Scientist: How can a nanobody grip a site where greasy helical side chains lie among charges of both signs, next to a loop of glycine and serine? Burying nonpolar surface pays, but polar groups stripped of water need new partners. The target is a bacterial 6-phospho-beta-glucosidase, possibly just one domain.

Target sequence: MSQKLKVVTIGGGSSYTPELLEGFIKRYHELPVSELWLVDVEGGKAKLDIIFDLCQRMIDNAGVPMKLYKTLDRREALKDADFVTTQLRVGQLPARELDERIH

Starting nanobody: EVQLVESGGGLVQPGGSLRLSCAASGGSFSLYIIGWFRQAPGKEREFVAAINTKLNVPAYADSVKGRFTISADNSKNTAYLQMNSLKPEDTAVYYCAKDLDEDEYDWGQGTLVTVSS

This is the structural model for those sequences.
């Protein structure tokens, strides 16, 4: 049984989330992310739903056993998370940080 | 700076088809998610379809799934919205936008689609 690896992306309704996901898919054999959670706030729900649909199709096309979740409840998302990333906008270009809070 | 221009709208009968174009200039089209939105008179603008032009991955609003297909041709810096099985409720001005932009300042004139007998 492969190790369960849960990644949570705060601000997951970002237009750059598909690029983050592409990276996890390409490196799946090195870092087999089993769950990816996209978290946003109520005001970002419409964009989150669009980004979720794009990302789900990417996962389906790639055939990797990664489960994708979306939520507005960050406590639910952060439960037992192995890594947390954030989507931070700097001049219309996102910046993100992979935070290894569990070592 | 990338600028987007919509075209291809027109008058069509129910059940008919149209193809809309969203042409980009001033930069690489492949750096963006391109979205189509529409606004009927007196209604709020609503999402129709989007495509990640780099990865060629689409998403659709439930109301258009199975009838509309979004695609991108990066060699022409153009996204297309193929609209089939058109209904009167599809009547609207259609707009394209980059990165699912929520701000009004990037919206152009749009292209009018009228579905009527």
């Amino acid at each position: 049984m492969s190790q369960k690896l849960k990644v949570v992306t705060i601000g997951g309704g970002s237009s750059y989330t598909p690029e983050l996901l592409e990276g996890f898919i390409k490196r799946y054999h090195e870092l087999p992310v089993s769950e990816l959670w996209l978290v946003d706030v109520e005001g970002g729900k419409a964009k989150l739903d669009i980004i979720f649909d794009l990302c789900q199709r990417m996962i389906d096309n790639a055939g990797v056993p990664m489960k994708l979740y979306k939520t507005l409840d960050r406590r639910e998302a952060l439960k037992d998370a192995d890594f947390v990333t954030t989507q931070l906008r700097v001049g219309q270009l996102p910046a993100r940080e992979l935070d290894e809070r569990i070592h | 700076e990338v600028q987007l221009v919509e075209s291809g709208g027109g008058l069509v009968q129910p059940g008919g088809s149209l193809r809309l174009s969203c042409a980009a200039s001033g930069g690489s089209f492949s750096l963006y998610i391109i979205g189509w939105f529409r606004q009927a008179p007196g209604k709020e603008r609503e999402f129709v379809a989007a495509i990640n032009t780099k990865l060629n991955v689409p998403a659709y609003a439930d109301s258009v799934k199975g009838r509309f297909t979004i695609s991108a041709d990066n060699s022409k810096n153009t996204a297309y919205l193929q609209m089939n099985s058109l209904k009167p409720e599809d009547t609207a001005v259609y707009y394209c936008a980059k990165d699912l932009d929520e701000d009004e300042y990037d919206w152009g004139q749009g292209t009018l689609v009228t579905v009527s007998s």

Colleague: All structures and binding effects here come from computer prediction, not laboratory measurement. Numbering is sequential along each chain, with no antibody scheme.

Initially, the binder's CDR2 loop meets target E19, E22, L54, R57 and M58, while CDR3 meets target S15, K47 and I50. Binder I33 in CDR1 rests against target S15 and L54, and framework F47 against target I50. Each mutant is built on the incumbent, the best design so far, and compared with it.

Scientist: What do the binder substitutions V57F and L100P do?

Colleague: V57 in CDR2 lies against target L54, R57 and M58, and L100 in CDR3 against target K47 and I50. Computed binding goes down sharply. No reliable bound arrangement emerges. Phenylalanine may crowd the helix, or proline may distort CDR3.

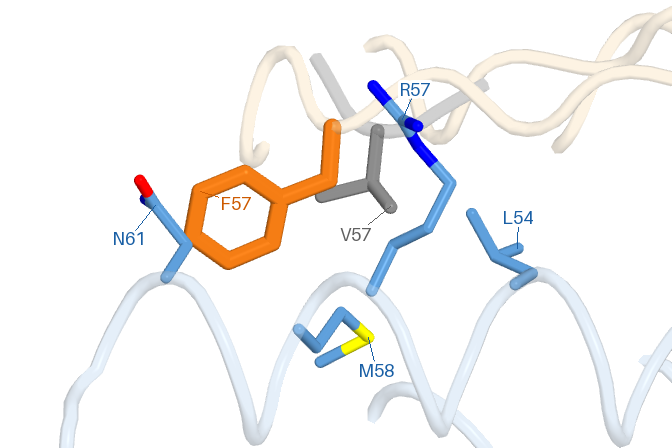
Binder V57F near target L54, R57, M58 and N61, with the old side chain gray, the new one orange and target residues blue. These views use one predicted model apiece and draw its polar contacts as dashes; some don't hold up in repeat predictions, and the text doesn't count them.

Scientist: And K54R, in CDR2?

Colleague: The lysine forms salt bridges with target E19 and E22. Predicted affinity increases, and this mutant becomes the incumbent. Arginine bridges only to E22, but its broad guanidinium group may pair with that carboxylate in better geometry.

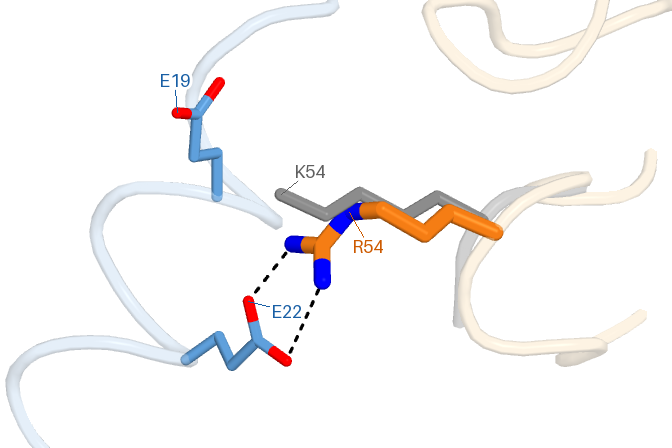
Binder K54R beside target E19 and E22.

Scientist: What about R54T?

Colleague: That replaces the arginine paired with target E22. Predicted binding is reduced. Threonine makes no lasting contact, probably because it is short and uncharged.

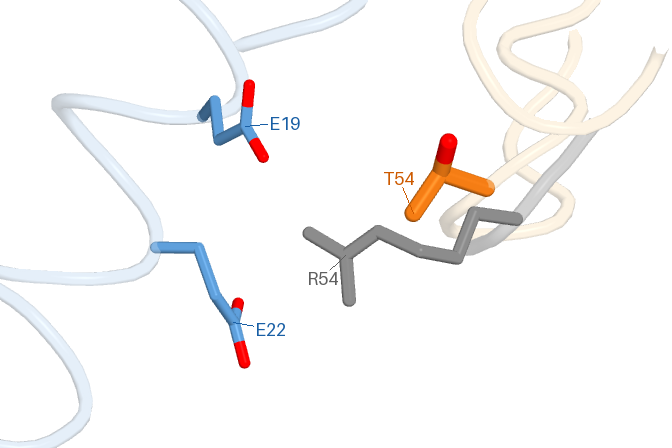
Binder R54T with target E19 and E22.

Scientist: Suppose R54K comes with E102Y.

Colleague: In the incumbent, R54 pairs with target E22, and E102 in CDR3 lies against target K47 in another salt bridge. The predicted effect is negative. Lysine now only grazes target E19, and tyrosine skims target A46, K47 and I50. Losing both bridges is a plausible cause.

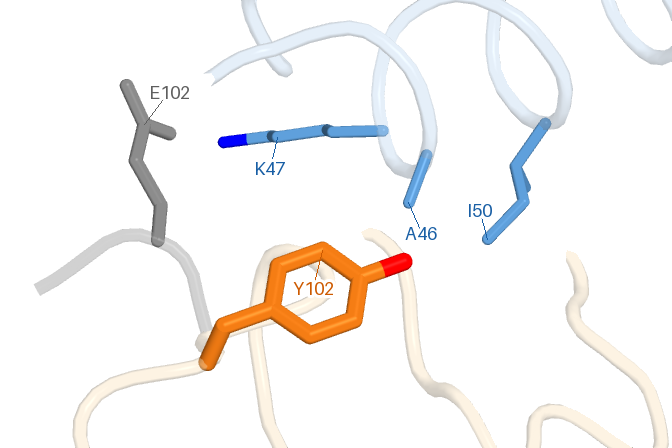
Binder E102Y near target A46, K47 and I50, with the old binder overlaid on the new pose.

Scientist: How do L55R and V57M fare?

Colleague: Both original CDR2 residues touch target M58, and V57 also meets target L54 and R57. The pair is predicted to be severely damaging. The nanobody cannot be placed with confidence, perhaps because a new charge or a longer side chain fits poorly on this largely nonpolar patch.

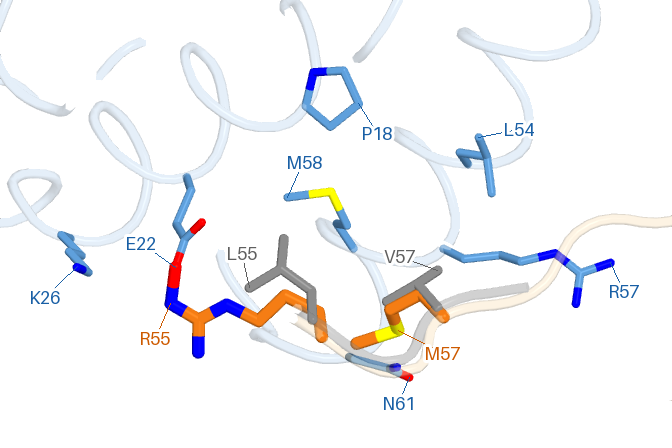
Binder L55R and V57M among target P18, E22, L54, R57 and M58.

Scientist: What happens with A50P and L55P?

Colleague: In CDR2, A50 lightly brushes target I50 and L54, while L55 leans on target M58. Predicted affinity decreases steeply. The binding mode becomes uncertain. Proline restricts the backbone and removes an amide hydrogen, so either substitution could deform CDR2.

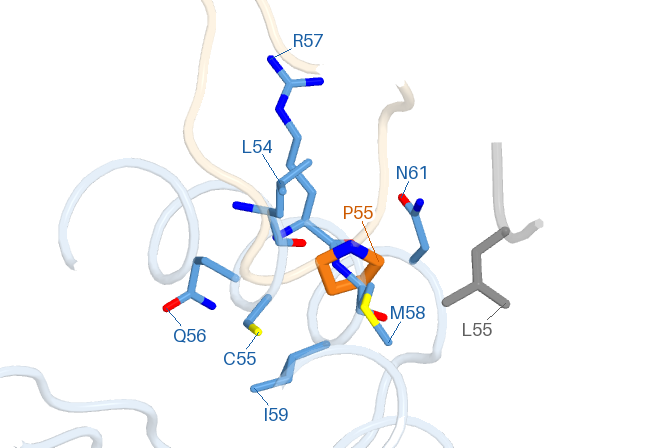
Binder L55P, overlaid on the earlier pose, near target L54, R57 and M58.

Scientist: And A50T with R54F?

Colleague: The alanine sits at the edge of target I50 and L54, and the arginine bridges to target E22. Predicted binding is greatly reduced, with no convincing complex. Phenylalanine cannot form that bridge, though crowding by threonine could also contribute.

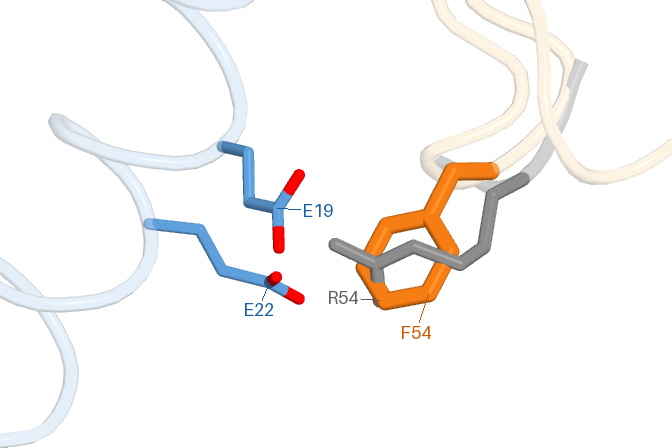
Binder R54F, overlaid on the earlier pose, beside target E19 and E22.

Scientist: In CDR3, what about D99T and L100Y?

Colleague: D99 rests on target S15, and L100 in the incumbent contacts target K47, I50 and I51. The predicted effect is strongly negative. There is no dependable structure to interpret. Tyrosine may be too large for the leucine's place, but the two effects cannot be separated.

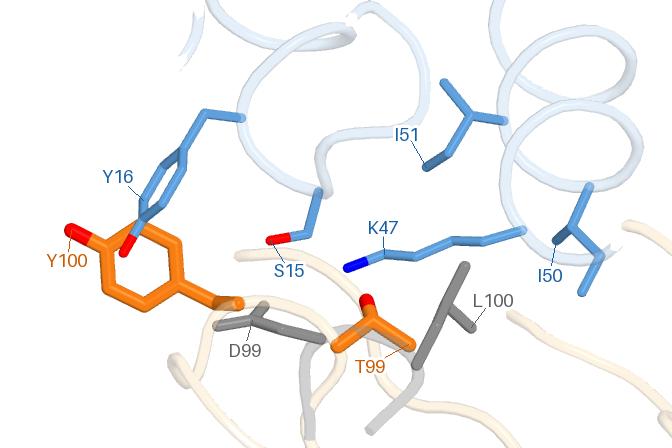
Binder D99T and L100Y, overlaid on the earlier pose, near target S15, K47, I50 and I51.

Scientist: What does R54V do alone?

Colleague: Again the old contact is the salt bridge to target E22. Computed binding goes down a long way, and no trustworthy placement remains. Valine, like threonine, lacks the charge and reach. It may fare worse because it also lacks a hydroxyl to suit these polar surroundings.

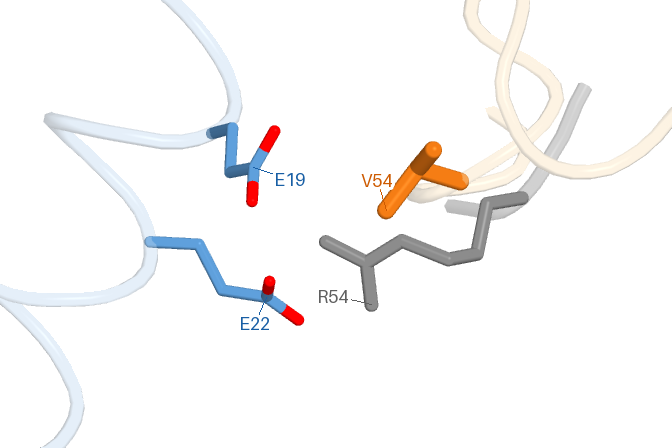
Binder R54V, overlaid on the earlier pose, with target E19 and E22.

Scientist: How about D99Y with E104W?

Colleague: D99 touches target S15, while E104, also in CDR3, has no consistent partner. Predicted affinity increases greatly, making this the incumbent.

The nanobody shifts. Y99 hydrogen-bonds to the backbone of target G13 and nestles against target S15, K47 and I51, while W104 just brushes target K47 and I50. Binder D101 gains hydrogen bonds to target S15 and Y16, including a backbone-to-backbone bond with S15, and binder L100 leaves target K47 and I50. Tyrosine plausibly suits this junction of helix and loop by offering both a ring and a hydroxyl, but the credit belongs to the pair.

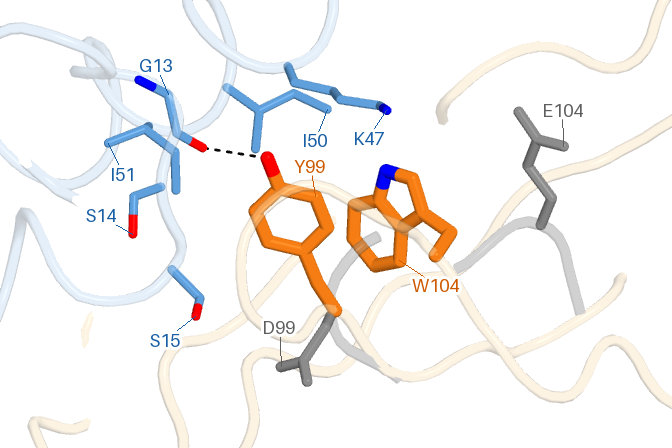
Binder D99Y and E104W near target G13, S15, K47, I50 and I51, with the old binder overlaid on the new pose.

Scientist: What follows from P58W and Y105L?

Colleague: P58 in CDR2 lies against target R57 and hydrogen-bonds to it through the backbone. Y105 in CDR3 scarcely reaches target R89. The combination is predicted to be advantageous, and both substitutions enter the incumbent. W58 keeps the proline's contacts, L105 has no stable partner, and binder A59 leaves target L54. The indole might cover the target arginine better, but the contacts do not clearly explain the gain.

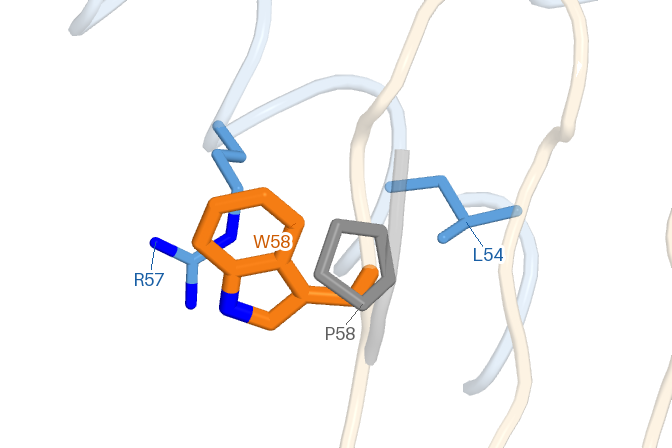
Binder P58W beside target L54 and R57.

Scientist: And L100E?

Colleague: By now L100 only skims target S15 and Y16. Predicted binding is essentially unchanged, so the incumbent stays. Glutamate grazes target S15, suggesting that this side chain matters little in the shifted arrangement.

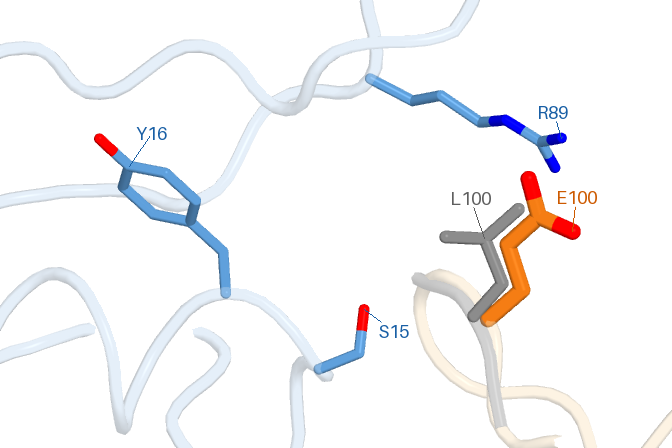
Binder L100E near target S15, Y16 and R89.

Scientist: What if E102Q accompanies D103F?

Colleague: E102 touches target S14, makes a backbone hydrogen bond to target K47 and sits near the like charge of target D40. Its CDR3 neighbour D103 forms a salt bridge with that same lysine. Computed binding goes down markedly. Neither new residue holds a contact, the nanobody moves, and binder A59 loses target D53. Removing both acids may release CDR3 from the target lysine.

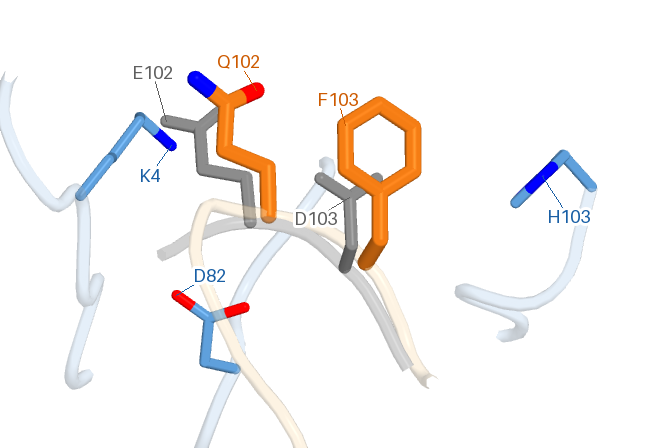
Binder E102Q and D103F with target K4, D82 and H103, the old binder overlaid on the new pose.

Scientist: How does I33V with D103W turn out?

Colleague: I33 spans target S15 and L54, and D103 pairs with target K47. Predicted affinity decreases. The shorter valine reaches only target L54, and tryptophan hardly meets the lysine. Either the lost packing or the lost bridge could be responsible.

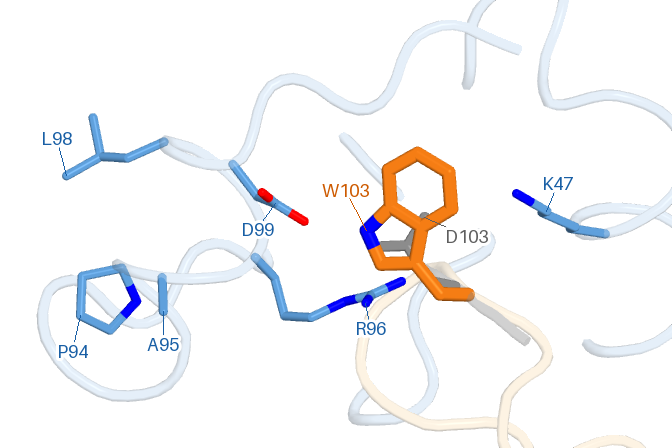
Binder D103W near target K47, P94 and R96.

Scientist: What about E102V by itself?

Colleague: That removes the glutamate lying by target S14 and D40, with its backbone bonded to target K47. It is predicted to be tolerated, with no clear gain, so the incumbent keeps E102. Valine preserves the backbone bond. Binder D103 loses its bridge to target K47, while binder A59 regains target L54. Relief of repulsion from target D40 may offset the losses.

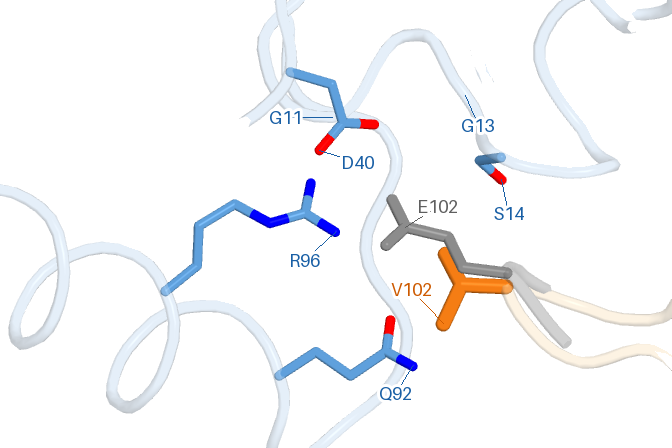
Binder E102V near target G11, G13, S14 and D40.

Scientist: And V57K together with E102K?

Colleague: V57 sits among target L54, R57 and M58, and E102 by target S14, D40 and K47. The predicted effect is heavily negative. No credible docking results. Lysine at binder 57 would put a charge on nonpolar surface beside an arginine, a likely problem, although this mutant does not isolate it.

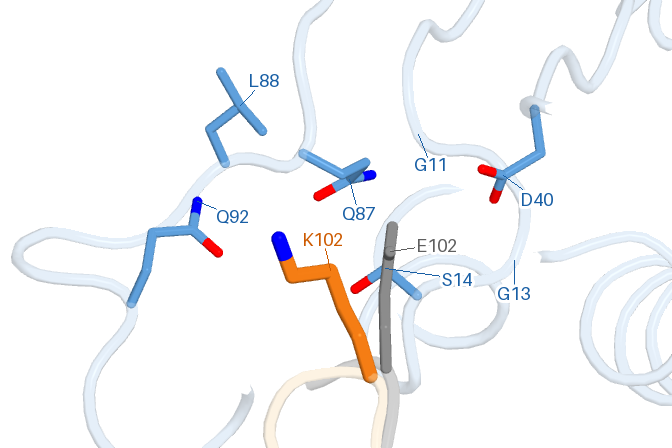
Binder E102K, overlaid on the earlier pose, near target G13, S14 and D40.

Scientist: What comes of E102D and W104E?

Colleague: E102 engages target S14 and K47, while W104 has only glancing contact with target K47 and I50. Predicted binding is much reduced. D102 merely grazes the lysine, and E104 finds no steady partner. The nanobody shifts, bringing framework F37 onto target I50, but binder Y99 loses target G13 and S15, and binder D101 loses its backbone-to-backbone bond with target S15. Since valine is tolerated at binder 102, W104 may be supporting the loop's arrangement, though aspartate could do its own harm.

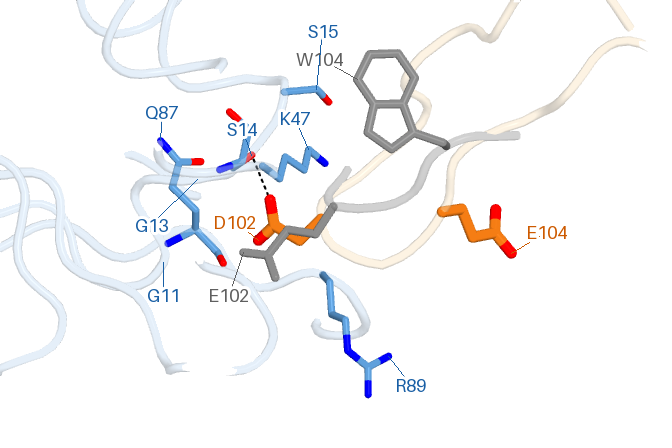
Binder E102D and W104E near target G13, S14, S15 and K47.

Scientist: What does D101P do?

Colleague: D101 hydrogen-bonds to target S15 through its backbone, and also bonds to target Y16. The substitution is predicted to be very damaging. Proline keeps the backbone-to-backbone bond and rests against target Y16 and R89, but the other hydrogen bonds disappear. As the nanobody moves, binder E102 leaves target S14 and D40, and binder A59 trades target D53 for L54. The new packing apparently cannot make up for lost polar bonds or a constrained backbone.

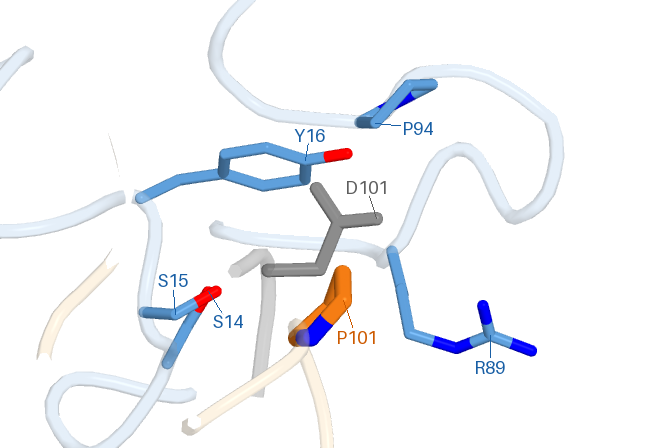
Binder D101P near target S14, S15, Y16 and R89.

Scientist: Which design is best overall?

Colleague: The incumbent carrying K54R, P58W, D99Y, E104W and Y105L. Its predicted binding is greatly improved over the start, and its interface is modelled with confidence.

Final sequence: EVQLVESGGGLVQPGGSLRLSCAASGGSFSLYIIGWFRQAPGKEREFVAAINTRLNVWAYADSVKGRFTISADNSKNTAYLQMNSLKPEDTAVYYCAKYLDEDWLDWGQGTLVTVSS

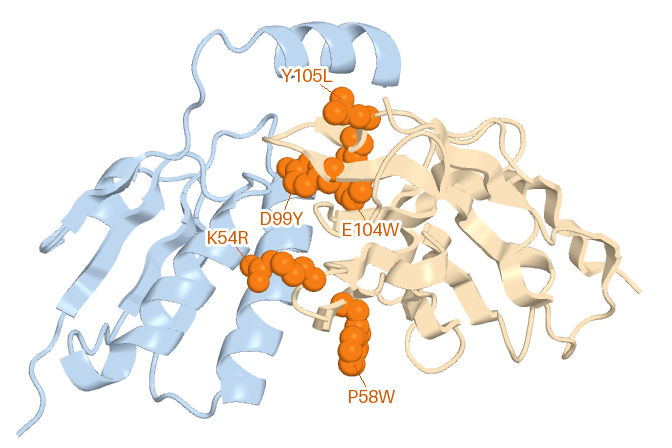
The whole final complex, with the target pale blue, the binder pale orange and side chains that differ from the start as orange spheres.

Scientist: So what does this target want from a binder?

Colleague: In CDR2, the predictions favor arginine at 54 to reach target E22, and aliphatic L55 and V57 against the patch around target M58. Binder W58, favored in combination with L105, lies against target R57. Binder I33 and F47 extend the nonpolar contact to target L54 and I50.

In CDR3, they favor Y99 together with W104, the tyrosine linking the target's glycine and serine loop to its helix. Binder D101 supplies hydrogen bonds to target S15 and Y16, and binder D103 pairs with target K47, although that bridge can be lost without a net predicted cost. In this arrangement, binder 100 accepts glutamate and 102 accepts valine.

The predictions disfavor short, uncharged side chains at binder 54 and proline at 101. With less certainty, because the evidence comes from paired substitutions, they also disfavor positive charge at binder 55 or 57, extra bulk at 57, prolines at 50 and 55, aromatic residues at 103 and a return to glutamate at 104.